# An antibody Fv against a DUF1937 domain

## The sequences and the site

The target, a DUF1937 domain-containing protein from unclassified Lentisphaerota: MIYLASPYSDPDLMVRQQRFLMVCREAANLMRQGEMVYSPIAHGHCISRCGLPFDADYWDAHSRLMLARCESLAVVRLPGWETSVGVQREIEMAKTMGIPIRHVAPRENAPAGAEA

The starting Fv: VH: EVQLQESGPSLVKPSQTLSLTCSVTGDSSEYNPRSWIRKFPGNKLEYMGYIFFEDDTYYHPSLKSRISITRDTSKNQHYLQLSSVTTEDTATYYCANLTGNYWGEGTLVTVSA VL: DIVLTQSPATLSVTPGDSVSLSCRASQSVSESLHWYQQKSHESPRLLIKYAKELYSGIPSRFSGSGSGTDFTLSINSVETEDFGMYFCQQSSEDNITFGGGTKLEIK

Modelled complex:
């Protein structure tokens, strides 16, 4: 299982909604390629709208538990990834756990049939 | 060097539908929201709405019965339709990409009999 | 709708003066308040995002402060190119609204 790290936290709900939609598309692109993907944002966005905090401090224990069950951390380079506190936390968790880290470029409109 | 340019008629009659096109160059990403804003006589700005990918839209509540924002990703364009216009819809209409501080030049639309 | 009230409506100053422009929200917008400048015959230009983050390429004489309901845009030593309209905008909830604007003009 791949843990897909992406930026999320912002005071604006519209920004959080946009970030949720972006990572869902990128997760789907990876899954079309046969990857097994866990996105903490795809999981937590709608749940947090049921009256839970959306910030990384609140979700830290949940993220740590799920990352420990993943084989690798993939950081998708969506807008804001360089300065995301949540992404940096997940990178540090993965380093502490000895979990391999890689970066992936966003594919956006990559063809579903892009096999050779 | 992102550029946005509005186009469409400058004169619309009351009760008709106002239709505008925004053409974007230098940025083809669907991850940048596409919006419409208007400026009334007297320098009042109104955020009309935006469209994101998967047809995720936001419309200002006062407009939601009359507004439609759509897009064509193959042309890198997005569109404003505002139905049942009155003289109070006379304004300069801007398209924008709020994530990058890019605005079109604006186009004045006059609603007059 | 969250109403943003900008004051003063007009501010007349001499180049070199330091000024502050006020924006007050009818309810808390946290830090989701942004400042724009619009000069005559130009499109709006983003100056400050999220109350106090100076946008790239904006001169350091511009600064923003505040949180919740009371926000300030400050210009340290106004230059002749700074005259024009200034708008605040909020994006804290499901809607987006602008303030009525402050006109900065030469005395």

The site centred on a helical face of the target carrying L13, M14, V15, Q17, Q18, L21, M22, R25 and E26. Around it lay the D10–P11–D12 loop, R49 on another helix, and the loop residues L78, P79, P106, E108 and P111. Binder residues are marked HC (heavy chain) or LC (light chain) and numbered sequentially along each chain, not by an antibody scheme; unmarked residues belong to the target.

All structures and binding changes here were computed, and none was measured in the laboratory. Each variant was built on the best design so far, called the current lead, and compared with it.

## Contacts at D12 and around R25

The first variant was HC Y31→D/LC S32→H/LC S91→I. HC Y31, in CDR-H1, had rested against the target's M22, R25, E26, L78 and E108 and hydrogen-bonded to E26, while both LC serines had hydrogen-bonded to D12. The variant was likely a far poorer binder than the current lead, and no reliable pose emerged. An aspartate near two target glutamates and the loss of two hydroxyls at D12 were both plausible causes.

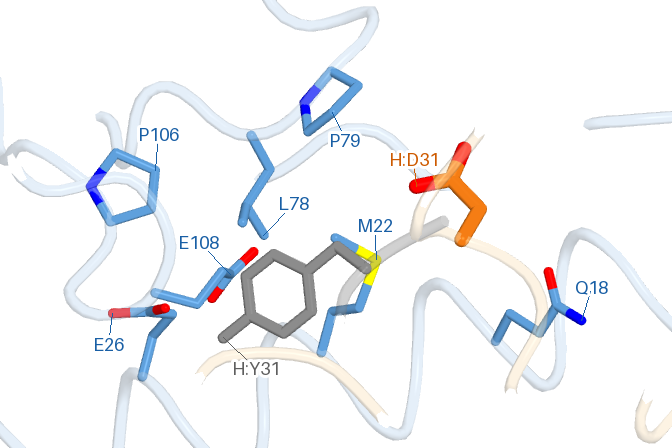
HC Y31→D near target Q18, M22, E26, L78 and E108, with the old side chain gray, the new one orange and target residues blue. These views use one predicted model apiece and draw its polar contacts as dashes; a bond that most other predictions lack is treated as absent in the text.

The next variant was HC S29→V/HC D56→K/LC S32→K. HC S29 had hydrogen-bonded to E108, HC D56 had lain against L21, and LC S32 had bonded to D12. My guess was that these changes greatly weakened binding. The complex could not be placed with confidence. Lysine might seem a natural partner for D12, but may have been too long for a serine's place; its effect was not isolated.

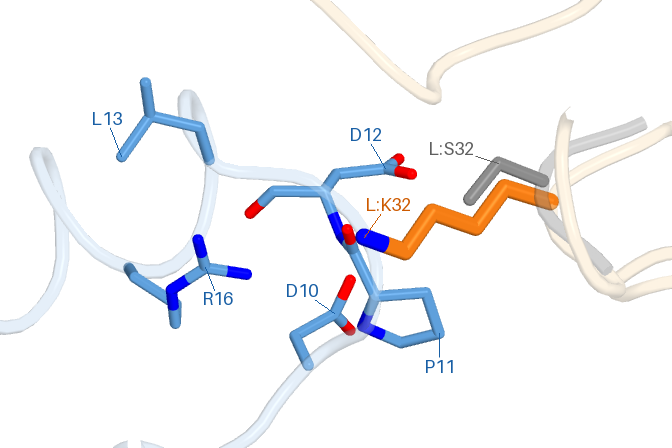
LC S32→K, placed on the earlier design's pose, with target D10, P11, D12, L13 and R16.

In HC E54→D/LC S92→N/LC I96→N, the original residues had respectively formed a salt bridge with R25, grazed P11 and D12, and packed against M14. With the current lead as the baseline, predicted affinity fell sharply, and the pose was uncertain. The shorter acid may have reached R25 less easily, and asparagine would offer a methionine less nonpolar surface than isoleucine had.

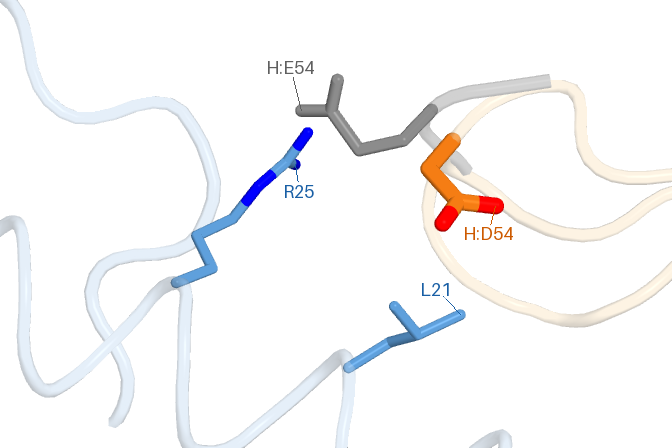
HC E54→D, placed on the earlier design's pose, with target L21 and R25.

HC F53→S replaced a CDR-H2 ring that had covered L21, M22 and R25. This single change presumably made the binder far inferior to the current lead, and it left no dependable pose. Leucine, methionine and the aliphatic stem of arginine form a greasy patch, which a small polar serine probably could not cover.

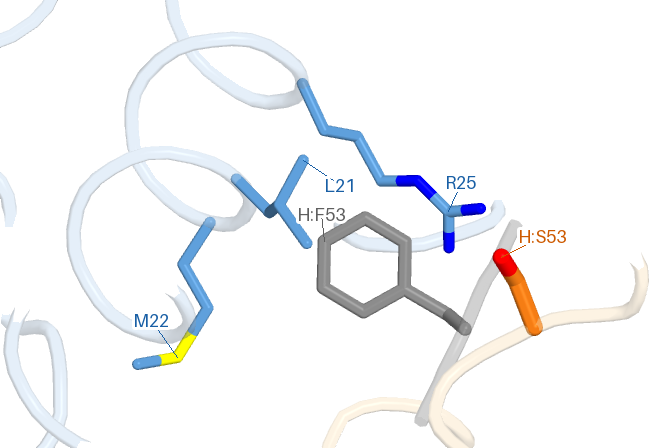
HC F53→S, placed on the earlier design's pose, with target L21, M22 and R25.

HC Y31→E was also tested alone, at the tyrosine that had spanned M22, R25, E26, L78 and E108. Given this change, the binder would likely bind much worse, and no trustworthy pose was found. Although R25 offered a positive charge, glutamate gave up the ring's broad surface and probably faced repulsion from E26 and E108. That reading also fitted the earlier aspartate.

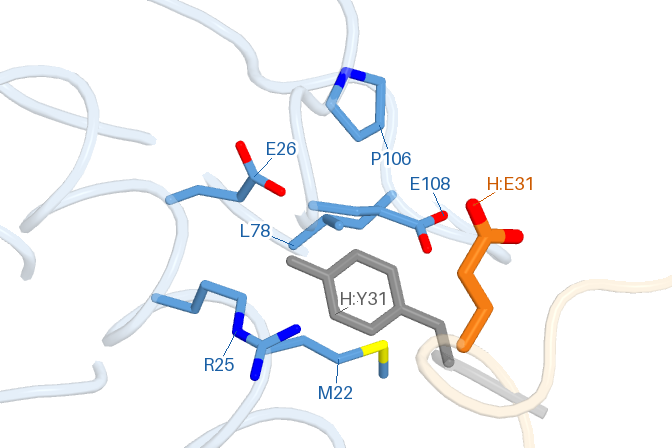
HC Y31→E, placed on the earlier design's pose, with target M22, R25, E26, L78 and E108.

## The helical face from M14 to R25

HC P33→L altered a CDR-H1 proline that had only brushed Q18. It left the Fv a stronger binder in prediction, and became the current lead. The leucine itself made just light contact with M14 and Q18. Elsewhere, LC S32 settled against P11 and D12 and LC H34 gained a hydrogen bond to D12, while HC Y31 stopped packing on E26 and LC I96 on M14. The benefit may therefore have been indirect, with removal of the rigid proline letting the Fv seat differently.

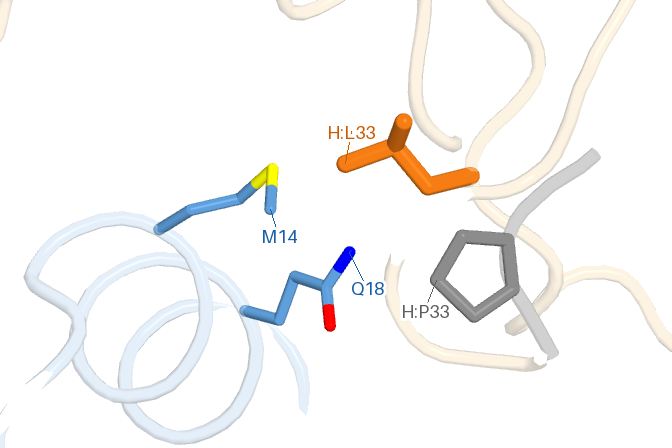
HC P33→L with target M14 and Q18.

On that background came HC E30→I/HC F53→L/HC D56→V. HC E30 had formed a salt bridge with R25, HC F53 had covered L21, M22 and R25, and HC D56 had touched L21. The variant was likely a better binder than the current lead, and all three changes were carried forward. HC I30 lay against E108 and N109, HC L53 against R25, and HC V56 against L21. The backbone of HC L33 gained a hydrogen bond to Q18, while HC S29 lost its bond to E108. Valine plausibly suited L21 better than a charged aspartate, and leucine kept HC position 53 hydrophobic as serine had not, but no one change could be credited.

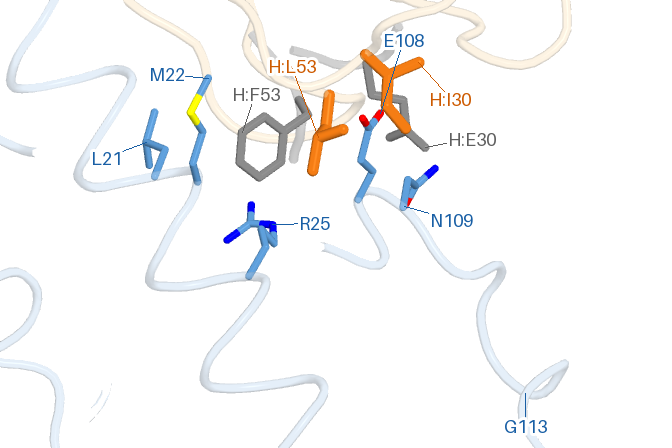
HC E30→I/HC F53→L with target L21, M22, R25, E108 and N109.

## The CDR-L3 rim and the surroundings of M14 and Q18

LC E93→F/LC D94→I changed two acids in CDR-L3, the first of which had skimmed L13 while the second formed a salt bridge with R49. My expectation was that the pair weakened binding, so the lead stood. The phenylalanine made only glancing contact with L13, as did the isoleucine with L13 and R49. LC S32 also lost its hold on D12, although LC S91 gained a hydrogen bond there. A charge pair had apparently been traded for hydrophobic groups that found little to bury.

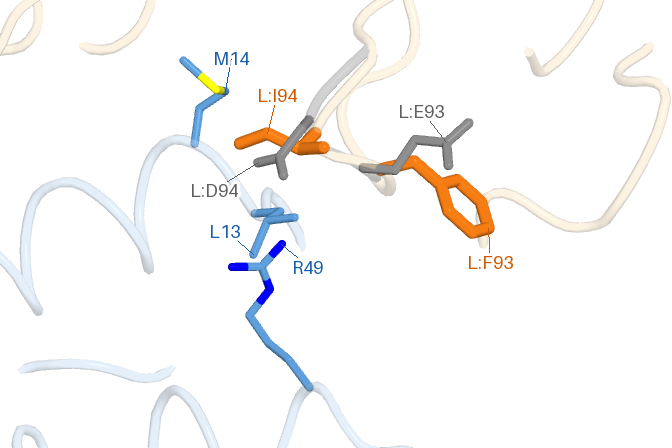
LC E93→F/LC D94→I with target L13, M14 and R49.

HC Y31→F/HC T99→R/LC Y50→F involved three hydroxyl-bearing residues. HC Y31 had hydrogen-bonded to E26, HC T99 had bonded to Q18 while packing on M14, V15 and Q18, and LC Y50 had bonded to D10 while lying on D10 and P11. Against the current lead, computed affinity dropped steeply, with no credible pose. All three hydroxyls were gone, and arginine may have crowded the helix; the contributions could not be separated.

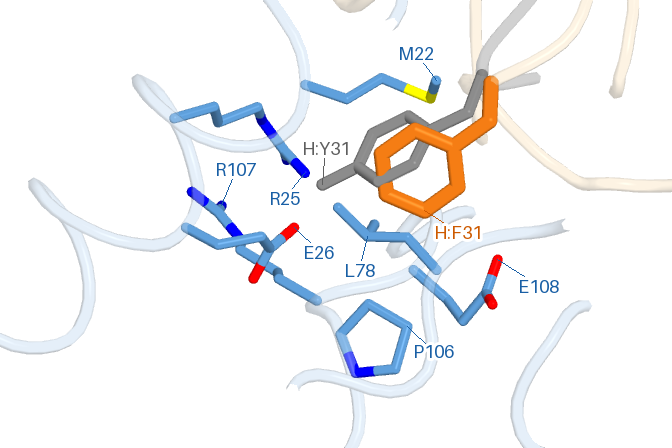
HC Y31→F with target M22, R25, E26, L78 and E108.

Next was HC F52→N/HC D55→S/LC S91→L. HC F52 had packed on L21 and M22, HC D55 had paired with R25, and LC S91 had sat against D12, its backbone hydrogen-bonded to that of L13. These changes presumably made the binder much inferior to the current lead, and its placement was unresolved. Lost hydrophobic cover, a lost salt bridge and added bulk beside D12 could each have contributed.

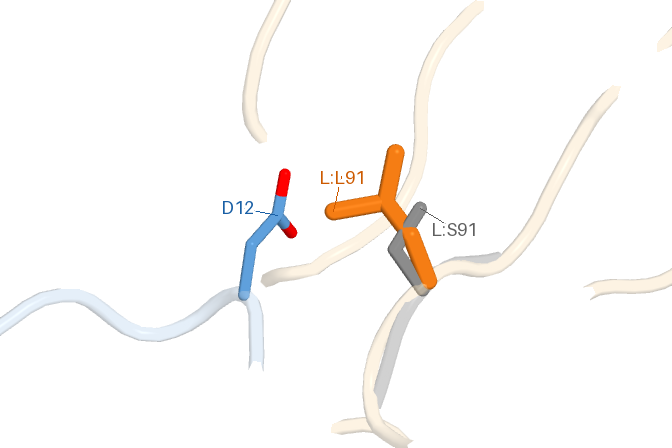
LC S91→L, placed on the earlier design's pose, with target D12.

HC L33→V/HC F52→L/HC L53→I changed residues that had contacted, in turn, M14 and Q18, L21 and M22, and R25. With these changes, the binder would likely bind about as well as before, and the lead was kept. HC V33 packed on Q18, HC L52 on Q17, Q18 and L21, and HC I53 on Q18, L21 and M22, with a backbone hydrogen bond to Q18. The helix seemed to accept different hydrophobic shapes, provided that together they still covered it.

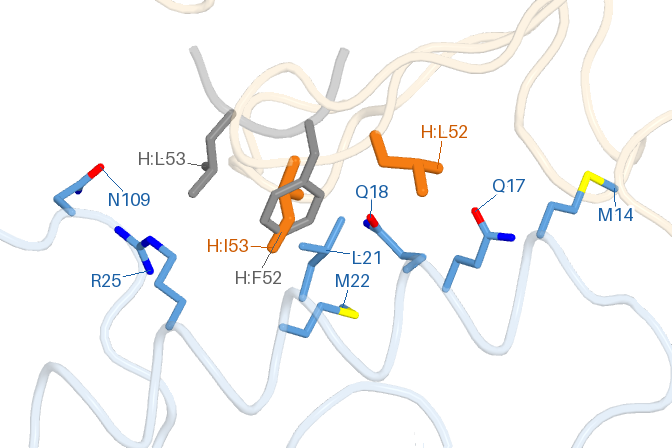
HC F52→L/HC L53→I with target M14, Q17, Q18, L21, M22 and R25.

In HC L33→Y/HC F52→Y/LC H34→D, the leucine had contacted M14 and Q18, the phenylalanine L21 and M22, and the histidine had hydrogen-bonded to D12. The combination left a far weaker predicted binder. HC Y33 packed on M14 and bonded to its backbone, HC Y52 packed only on L21, and LC D34 lay close to D12. Repulsion between the two aspartates was a likely cause, though the tyrosines may have shared responsibility.

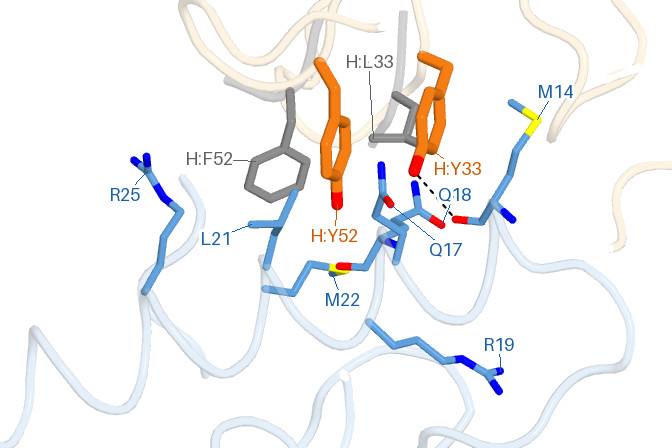
HC L33→Y/HC F52→Y with target M14, Q17, Q18, L21 and M22.

HC L98→F enlarged a CDR-H3 residue that had rested on M14. The variant was likely a much poorer binder than the current lead and yielded no reliable pose. Since both side chains are hydrophobic, the probable difficulty was shape: a rigid ring may not have fitted where leucine did.

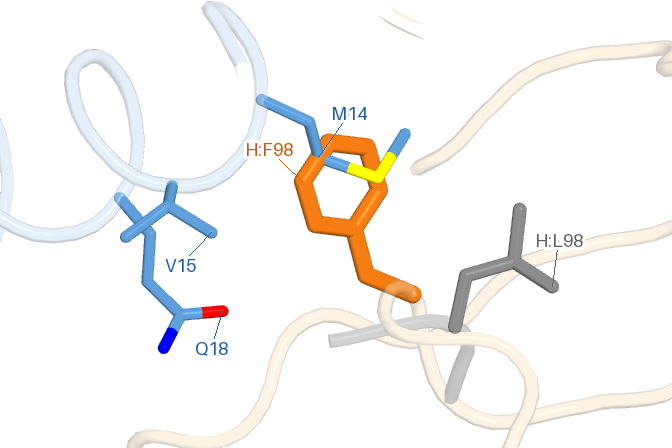
HC L98→F, placed on the earlier design's pose, with target M14, V15 and Q18.

## The P11–D12 loop and the flanks of the helix

In HC Y50→I/LC S32→A/LC H34→Y, HC Y50 had only grazed M14 and Q17, LC S32 had packed on P11 and D12, and both LC residues had hydrogen-bonded to D12. I judged from the prediction that the changes strengthened binding, and the variant became the current lead. HC I50 packed on M14, LC A32 stayed against P11 and D12, and LC Y34 both touched and hydrogen-bonded to D12. The pose shifted: HC F52 reached M14, while HC Y31 left R25 and E26, met P79 and formed a backbone hydrogen bond to Q18. Closer enclosure of M14 and a neutral donor for D12 may together have explained the gain.

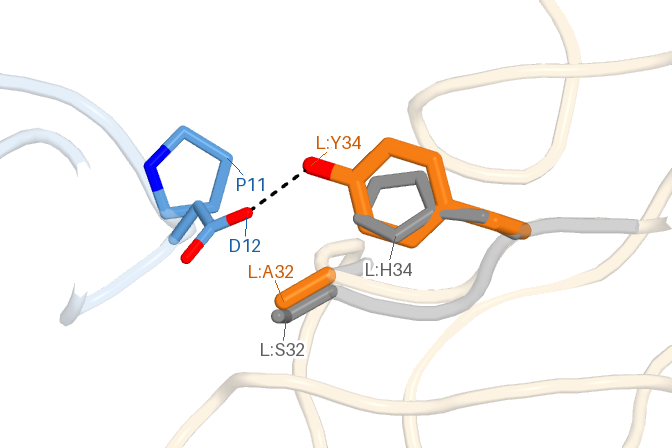
LC S32→A/LC H34→Y with target P11 and D12.

HC I30→E/HC Y58→R restored the original glutamate in place of an isoleucine that had lain on E108, and replaced a tyrosine that had packed on M14 and Q17 and hydrogen-bonded to Q17. Relative to the current lead, predicted affinity rose, and both changes were kept. HC E30 formed a salt bridge with R25 and a backbone hydrogen bond to Q18, whereas HC R58 scarcely reached L13, M14 and Q17. The salt bridge was a plausible source of the gain, but it was not isolated, and an earlier variant had improved while losing it.

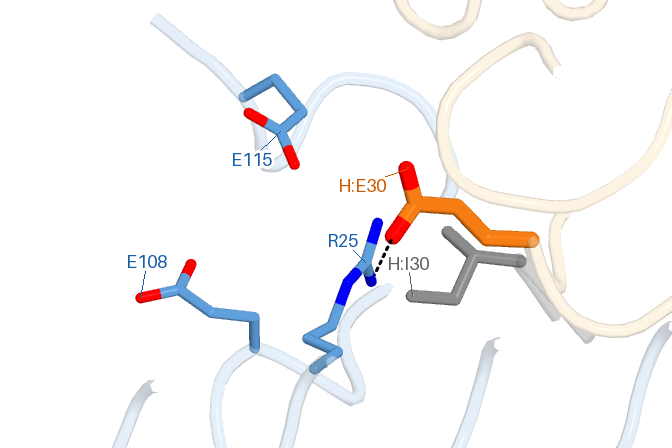
HC I30→E with target R25, E108 and E115.

## What the target asks of a binder

This last variant was the best overall, predicted to bind far better than the start and with a confidently modelled interface. It carried HC P33→L/Y50→I/F53→L/D56→V/Y58→R and LC S32→A/H34→Y.

Its sequence: VH: EVQLQESGPSLVKPSQTLSLTCSVTGDSSEYNLRSWIRKFPGNKLEYMGIIFLEDVTRYHPSLKSRISITRDTSKNQHYLQLSSVTTEDTATYYCANLTGNYWGEGTLVTVSA VL: DIVLTQSPATLSVTPGDSVSLSCRASQSVSEALYWYQQKSHESPRLLIKYAKELYSGIPSRFSGSGSGTDFTLSINSVETEDFGMYFCQQSSEDNITFGGGTKLEIK

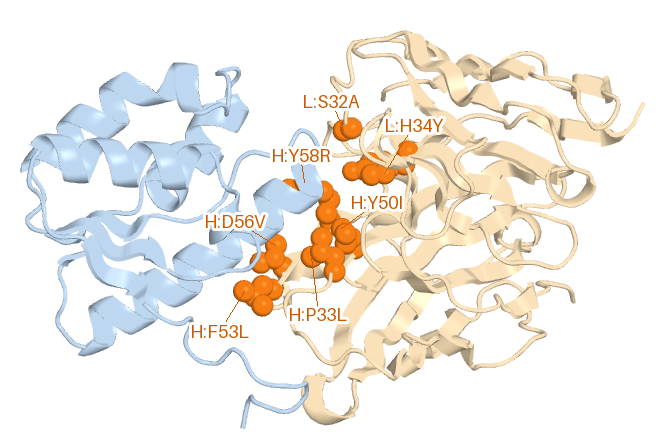
The whole final complex, with the target pale blue, the binder pale orange and side chains that differ from the start as orange spheres.

The predictions favored hydrophobic cover along the target's helix. M14 was met by HC L33, HC I50, HC F52 and LC I96, and L21 by HC F52, HC L53 and HC V56. They favored keeping tyrosine at HC 31, against M22, L78 and P79, and leucine at HC 98. Q18 anchored the backbone of HC residues 30, 31 and 53.

Around this core, the predictions favored acids facing the target's arginines: HC E30 and HC E54 at R25, and LC D94 at R49. The acidic loop was best served by neutral hydroxyls, from LC Y50 to D10 and from LC Y34 and LC S91 to D12, with a small residue at LC 32 beside P11.

Single changes argued most clearly against glutamate at HC 31, serine at HC 53 and phenylalanine at HC 98. Less certainly, because the changes came in groups, the predictions disfavored an acid beside D12, bulky residues at LC 32 and LC 91, and hydrophobic replacements for the CDR-L3 acids.